Biochemist: The target is a response regulator receiver from Gammaproteobacteria: MLEKMFEQAQNAYKPMNELLNLNTKVFEEMAEKQKTLVTEMMNDGMAFAKELGSQKDFSGVYQAQKSYMEGLQDKLVSASTDFYEMFTSTQEKAGEVIKSAATV

The starting minibinder is: SPPPQVVAIVVPVFAGNPEKAEKAREIGEELDRLNAELIRLKAEGRREEAMEVLEEMMEKREELAELLEEFISQ

Predicted structure:
């Protein structure tokens, strides 16, 4: 009887810790994606500035700007996809933890 | 190093859409606030309150995921 009560208390604490760890993990993964995205955007901006400085006419300036904007869009779409998958995966895992806790 | 802020991460994604950027900012600020509260409640052993905060965070992340999906689909 008393041993069963301690197991039930421990079981409730365990799924809470799992959910808290999932939350911590998603924030850590977002930090890594943030560093990557910011670094890539800064590198693209520097490369754009260098390319722009070597252009001699309007057509060259337009093509440099177009190339920069297209690359930026691609990175933002890619990052959005990664964040979306990160969030939805975390929610799915959390749901599994909650379901497992309900069968105790 | 300090924990990441969701607002700093997601707002650049929506730079070309001011309405979505503002919505993403609001969701991100709420997530950052809730995460700080969750950490504090865990440290204080306030389990039931921590679970309520986490449930709200899950709801906000779902809102943000929907917003990101709209951007991806354009």
């Amino acid at each position: 009887m008393l041993e069963k009560m301690f197991e039930q208390a421990q079981n409730a604490y365990k799924p809470m810790n799992e959910l808290l760890n999932l939350n911590t993990k998603v924030f850590e993964e977002m930090a890594e994606k943030q560093k990557t995205l910011v670094t890539e955007m800064m590198n693209d901006g520097m490369a754009f500035a260098k390319e722009l400085g070597s252009q001699k006419d309007f057509s060259g300036v337009y093509q440099a700007q177009k190339s920069y904007m297209e690359g930026l869009q691609d990175k933002l779409v890619s990052a959005s996809t990664d964040f979306y998958e990160m969030f939805t995966s975390t929610q799915e895992k959390a749901g599994e933890v909650i379901k497992s806790a309900a069968t105790v | 190093s300090p924990p990441p802020q969701v607002v700093a991460i997601v707002v650049p994604v929506f730079a070309g859409n001011p309405e979505k950027a503002e919505k993403a900012r609001e969701i991100g600020e709420e997530l950052d606030r809730l995460n700080a509260e969750l950490i504090r409640l865990k440290a204080e052993g306030r389990r039931e309150e921590a679970m309520e905060v986490l449930e709200e965070m899950m709801e906000k992340r779902e809102e943000l995921a929907e917003l990101l999906e709209e951007f991806i689909s354009q």

Structural biologist: Every structure and every effect on binding here is computed, not measured.

Biochemist: Binder L31 grazes target F27, while M58 lies against target Q91 and A94, with a backbone hydrogen bond to Q91. Will L31W+M58L let the binder engage more strongly?

Structural biologist: No, it is predicted to engage far less strongly, and no reliable bound arrangement emerges. Tryptophan may be too bulky, or branched leucine may fit less well than flexible methionine; the pair doesn't separate these possibilities.

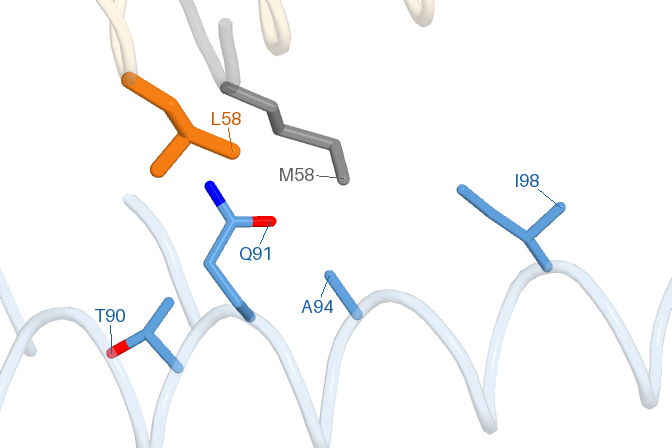
M58L beside target T90, Q91, A94 and I98, with the old side chain gray, the new one orange and target residues blue. The close-ups each come from a single predicted structure, whose polar contacts are dashed; the discussion ignores those that don't recur across predictions.

Biochemist: Binder N35, in helix 2, hydrogen-bonds to target N23 and rests on F27. Where does N35L stand relative to the parent?

Structural biologist: Far behind in predicted binding, with no dependable placement. Leucine is similar in size but cannot form that hydrogen bond, which suggests target N23 needs a polar partner.

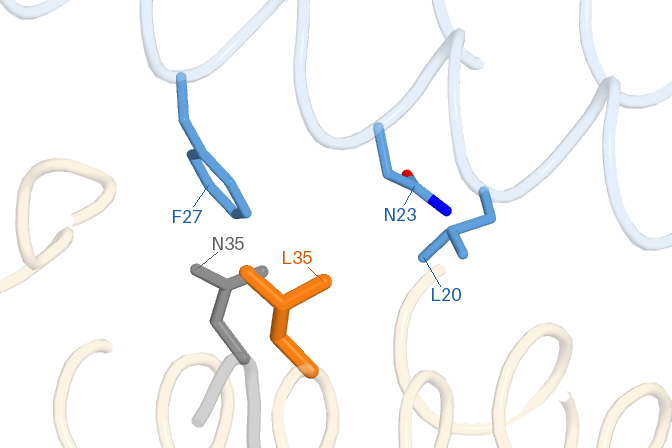
N35L with target L20, N23 and F27.

Biochemist: Binder A8, in helix 1, only brushes target Q34. Does the binder attach better after A8F?

Structural biologist: No, it is expected to attach about as before. The ring settles against target Q34, but that contact alone apparently adds little, and the parent keeps alanine.

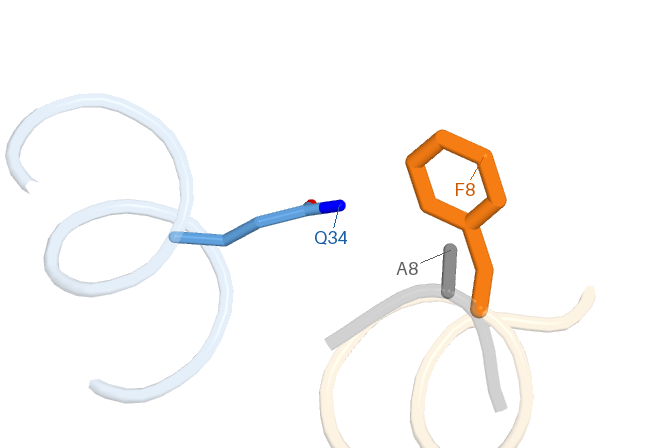
A8F with target Q34.

Biochemist: Binder P4 sits in a loop against target F27 and A31. Is P4Y worth pursuing?

Structural biologist: Not for binding, which is essentially unchanged in the prediction. Tyrosine just reaches target Q34, and binder R61 loses its hydrogen bond to target Q91. Neither that bond nor the proline's packing seems essential.

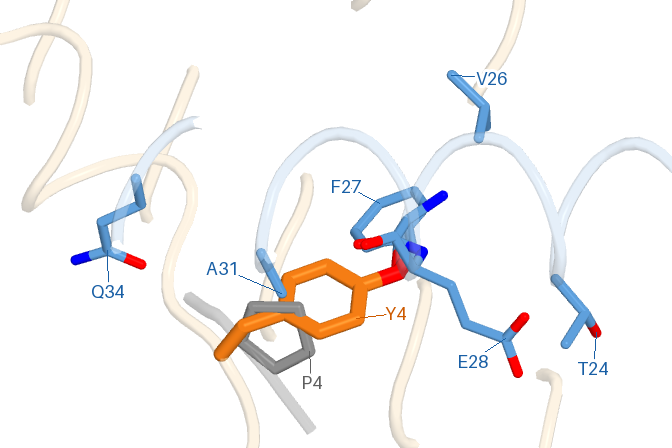
P4Y with target F27, A31 and Q34.

Biochemist: Binder L38, in helix 2, contacts target L20 and N23. Does L38N improve recognition?

Structural biologist: No, predicted recognition is about the same. Asparagine scarcely reaches either residue, and binder R61 loses its bond to target Q91. Perhaps in compensation, binder K42 and R47 gain hydrogen bonds to target T24 and N17 respectively, and binder A50 meets target L20.

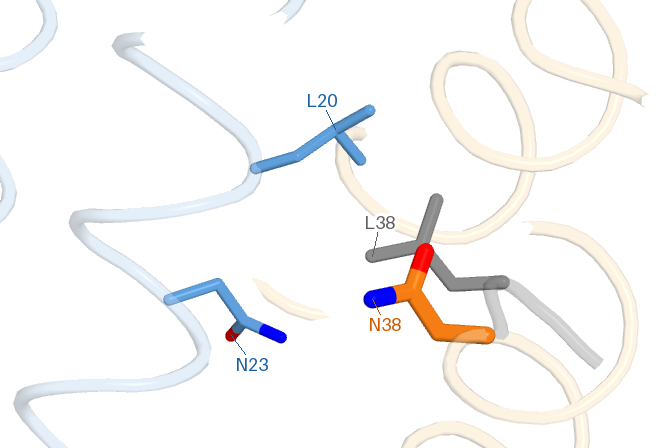
L38N with target L20 and N23.

Biochemist: Binder V13 touches target F83, and binder R61, in helix 3, hydrogen-bonds to target N23 and Q91. Will V13M+R61F strengthen engagement?

Structural biologist: No, the modelled engagement is weaker, and the binder's position is uncertain. Phenylalanine cannot replace arginine's hydrogen bonds, though the longer methionine could also contribute.

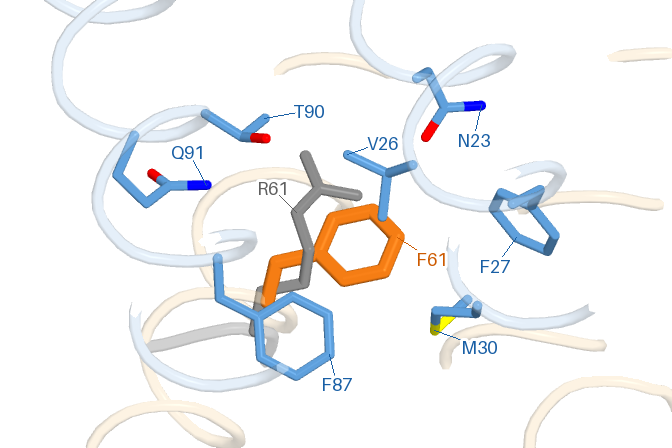
R61F with target N23, F27, F87 and Q91.

Biochemist: Binder K42, in helix 2, leans on target L20. How does K42Y compare with the parent?

Structural biologist: Level in predicted binding, so it isn't carried forward. Tyrosine keeps target L20, adds M16 and hydrogen-bonds to N17. The contacts don't explain why this brings no gain.

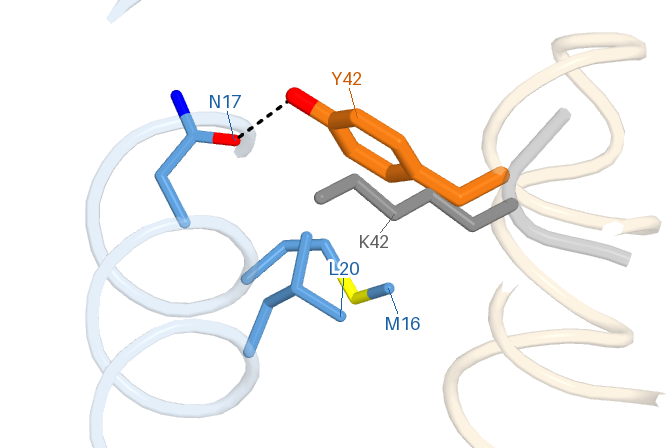
K42Y with target M16, N17 and L20.

Biochemist: Binder I9 nestles among target M30, Q34 and F83, while binder R61 bonds to target N23 and Q91. Is attachment better after I9W+R61T?

Structural biologist: No, the design is predicted to attach less well, without a well-defined complex. Tryptophan may crowd isoleucine's site, and threonine is probably too short to reach arginine's partners. Either could be responsible.

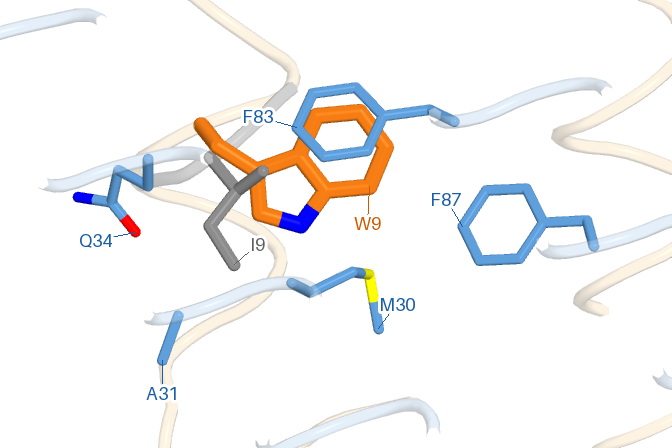
I9W with target M30, Q34, F83 and F87.

Biochemist: Binder L54, in helix 3, sits against target L19 and N23. Is L54Y worth taking further?

Structural biologist: No, computed binding is far worse, with no trustworthy arrangement to inspect. The space beside that target helix may be too tight for a rigid ring tipped with a hydroxyl.

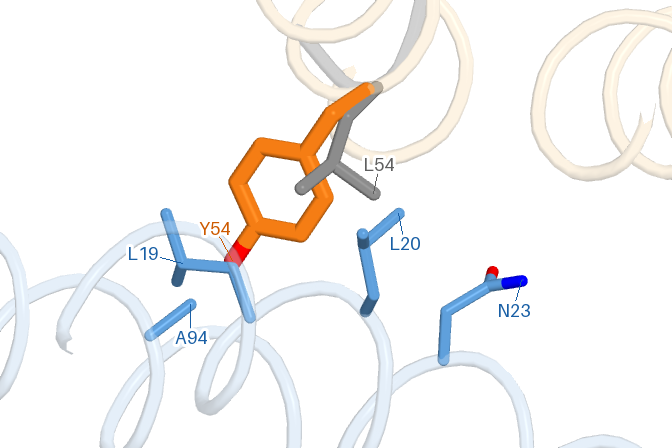
L54Y with target L19, L20, N23 and A94.

Biochemist: Binder L68, further along helix 3, contacts target S80, F83, Y84 and F87. Does L68Q confer better recognition?

Structural biologist: No, predicted recognition worsens sharply, and the docking is unresolved. This largely aromatic patch probably cannot repay the cost of stripping water from glutamine's amide.

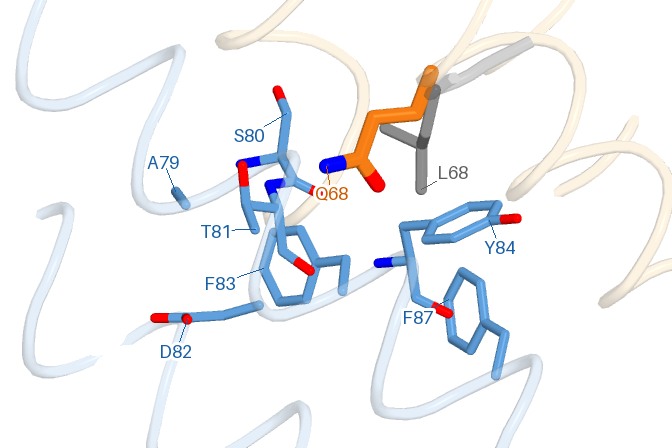
L68Q with target S80, F83, Y84 and F87.

Biochemist: Binder P4 rests on target F27 and A31, while binder Q5, in helix 1, has no consistent target contact. Will P4G+Q5P make the binder engage more strongly?

Structural biologist: Yes, far more strongly in the prediction, and this design becomes the parent. G4 only skims target Q34, but P5 fits against target M30, Q34 and F83. Binder V6 gives up packing against target F27 and M30. Binder I9 trades target M30 for L37 and A79, plus a backbone hydrogen bond to S80. Flexible glycine next to rigid proline may reseat helix 1, though neither mutation can be credited alone.

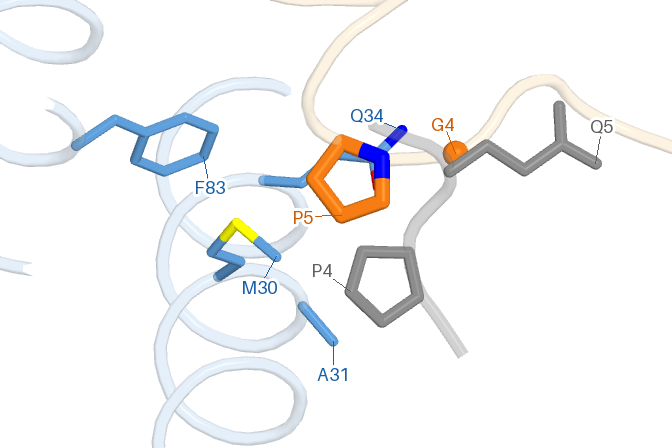
P4G+Q5P with target M30, A31, Q34 and F83.

Biochemist: Binder I9 now touches target Q34, L37, A79, S80 and F83, and binder M58 meets target Q91, each with a backbone hydrogen bond. Where does I9V+M58R stand?

Structural biologist: Far behind the new parent in modelled binding, with no secure placement. Valine may underfill its site, while arginine brings charge where methionine offered nonpolar packing. Their shares are unknown.

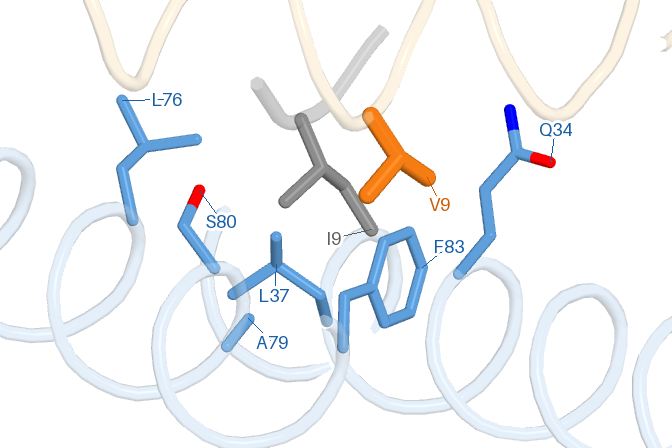
I9V with target Q34, L37, A79, S80 and F83.

Biochemist: In this parent, binder R61 hydrogen-bonds to target N23 and lies along F87. Does the binder attach better with R61F alone?

Structural biologist: No, it is expected to attach far less well, and no convincing complex forms. This isolates position 61: despite the aromatic neighbors, a ring apparently cannot substitute for arginine's flexible stem and polar tip.

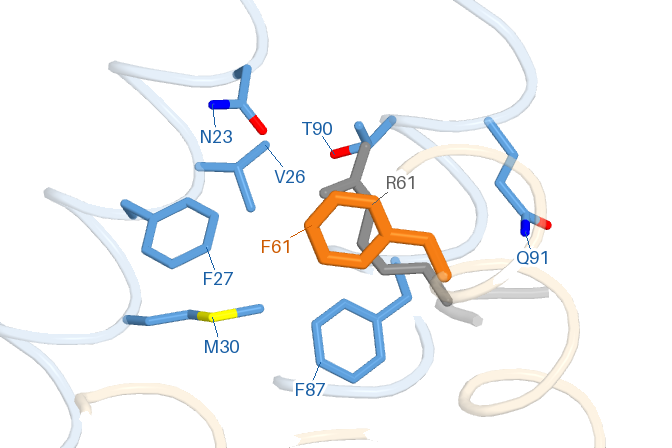
R61F with target N23, F27, F87 and Q91.

Biochemist: Binder L68 now contacts target Y84 and F87. Is L68T worth pursuing?

Structural biologist: No, predicted binding is far worse, and the bound position is unclear. Threonine is shorter and more polar than leucine. Together with L68Q, this suggests those rings need a substantial hydrophobic partner.

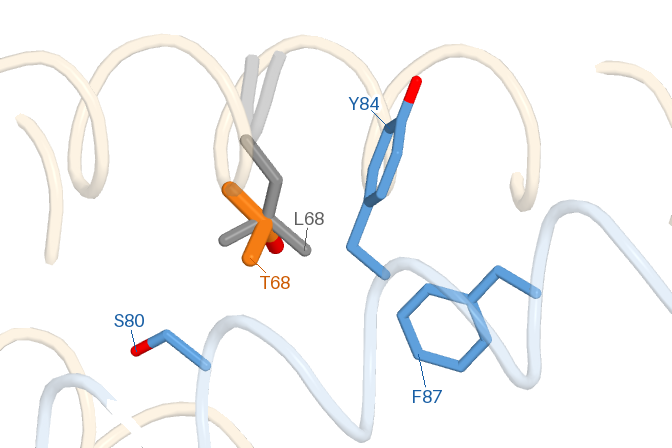
L68T with target S80, Y84 and F87.

Biochemist: Binder L31 lightly touches target F27, and binder M58 has its packing and backbone bond with target Q91. Does L31V+M58A improve recognition?

Structural biologist: No, computed recognition is much poorer, leaving no reliable contacts to read. Both side chains shrink, possibly opening gaps at the interface or within the binder. Alanine can still form backbone bonds, so lost packing seems likelier, at either position.

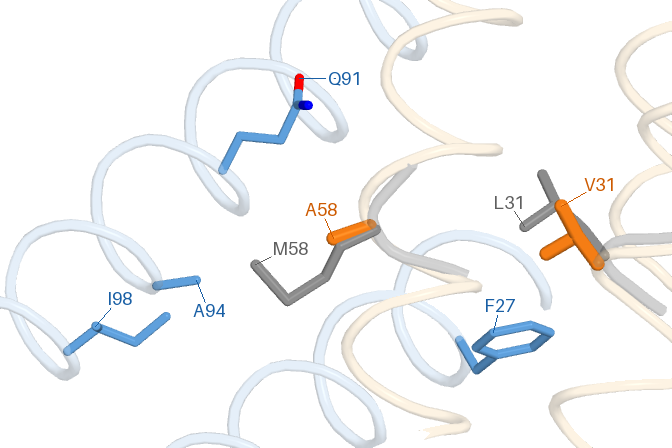
L31V+M58A with target F27, Q91, A94 and I98.

Biochemist: Binder A8 now sits at the edge of contact with target Q34 and L76. Will A8F strengthen engagement in this parent?

Structural biologist: Yes, predicted engagement is stronger, and A8F joins the parent. The ring lies against target Q34, L37, V38 and M41, while binder I9 adds target K33. Earlier, the same ring reached only Q34 and made no real difference. P4G+Q5P has probably brought a hydrophobic patch within its reach.

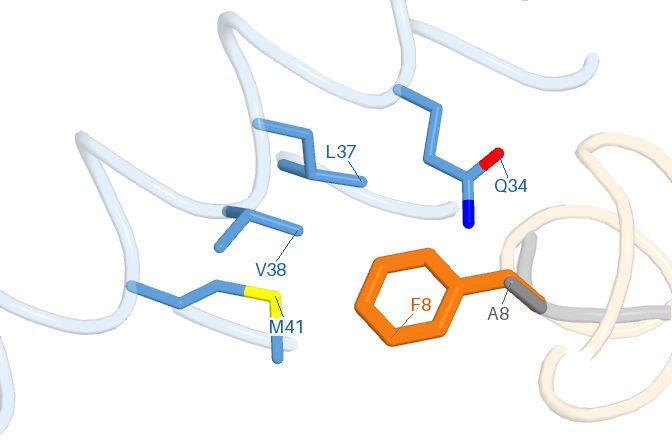
A8F with target Q34, L37, V38 and M41.

Biochemist: With binder F8 on that patch and binder R61 still contacting target N23 and F87, where does F8Q+R61M stand?

Structural biologist: Far behind the parent in predicted binding, with no settled docking. Glutamine probably suits the nonpolar patch poorly, and methionine lacks arginine's hydrogen-bond donors. Both losses could matter.

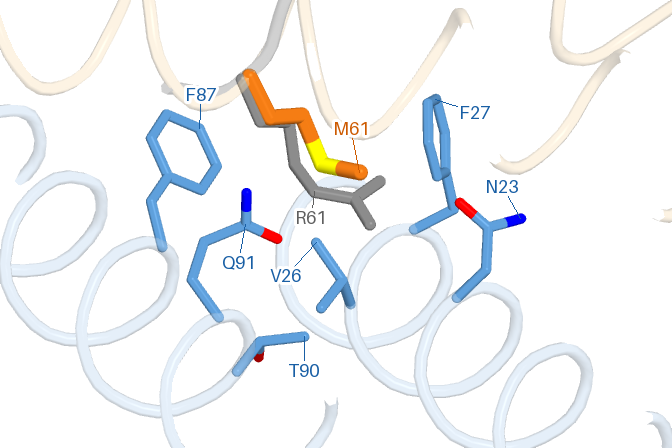
R61M with target N23, F27, F87 and Q91.

Biochemist: Binder V6 only grazes target M30 and F83, and binder K42 rests on target L20. Does the binder attach better after V6G+K42E?

Structural biologist: No, modelled attachment is far worse. G6 still brushes target M30, and E42 keeps target L20. Binder P5 exchanges target Q34 and F83 for F27, and binder F8 loses target M41, although binder L68 gains target S80 and F83. Glycine may loosen helix 1, but the charge reversal at 42 could also contribute.

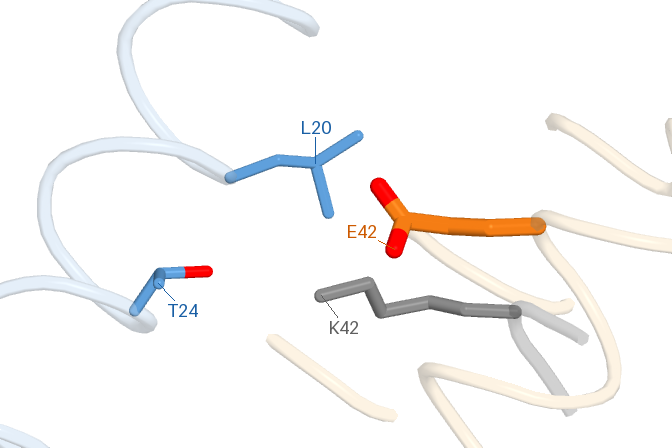
K42E with target L20 and T24.

Biochemist: Binder I9 contacts target K33, Q34, L37, A79, S80 and F83, while binder R61 holds target N23 and F87. Is I9V+R61F worth pursuing?

Structural biologist: No, it is predicted to bind far worse, with no credible bound arrangement. R61F alone was very damaging in the previous parent and may suffice here, so the cost of valine remains unknown.

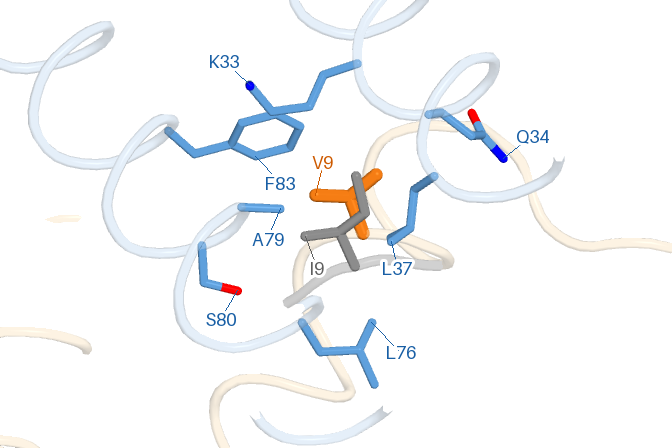
I9V with target K33, Q34, L37, A79, S80 and F83.

Biochemist: Which design is best overall?

Structural biologist: The one carrying P4G+Q5P+A8F, predicted to bind far better than the start, with a confidently modelled interface: SPPGPVVFIVVPVFAGNPEKAEKAREIGEELDRLNAELIRLKAEGRREEAMEVLEEMMEKREELAELLEEFISQ

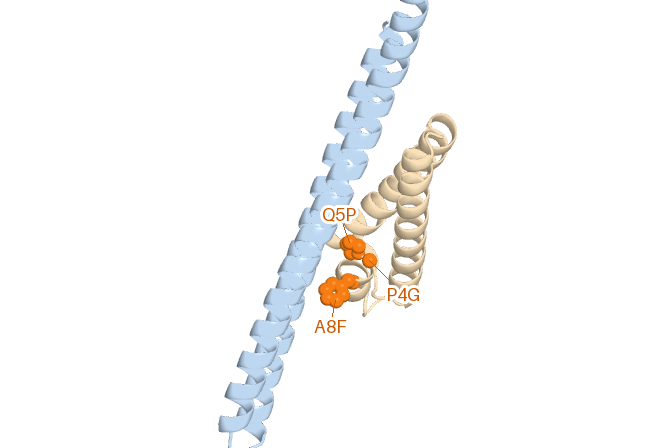
The whole final complex, target pale blue and binder pale orange, with side chains that differ from the start as orange spheres.

Biochemist: What does this target want from a binder?

Structural biologist: The predictions favor broad hydrophobic packing with polar partners for target N23. At the beginning of binder helix 1, they favor G4 and P5 together. In that setting, aromatic F8 covers target L37, V38 and M41, while aliphatic I9 spans target L37 and F83. In helix 3, they favor leucine at 54 against target L19 and L20, and at 68 against target Y84 and F87. Binder N35 and R61 supply the hydrogen bonds to target N23.

They disfavor nonpolar replacements at binder 35 or 61, polar ones at 68 and a bulky ring at 54. Keeping binder V6, I9, L31 and M58 looks prudent, though that evidence comes only from paired mutations. Binder 38 and 42 appear more tolerant, accepting asparagine and tyrosine respectively without predicted gain, while glutamate at 42 remains suspect.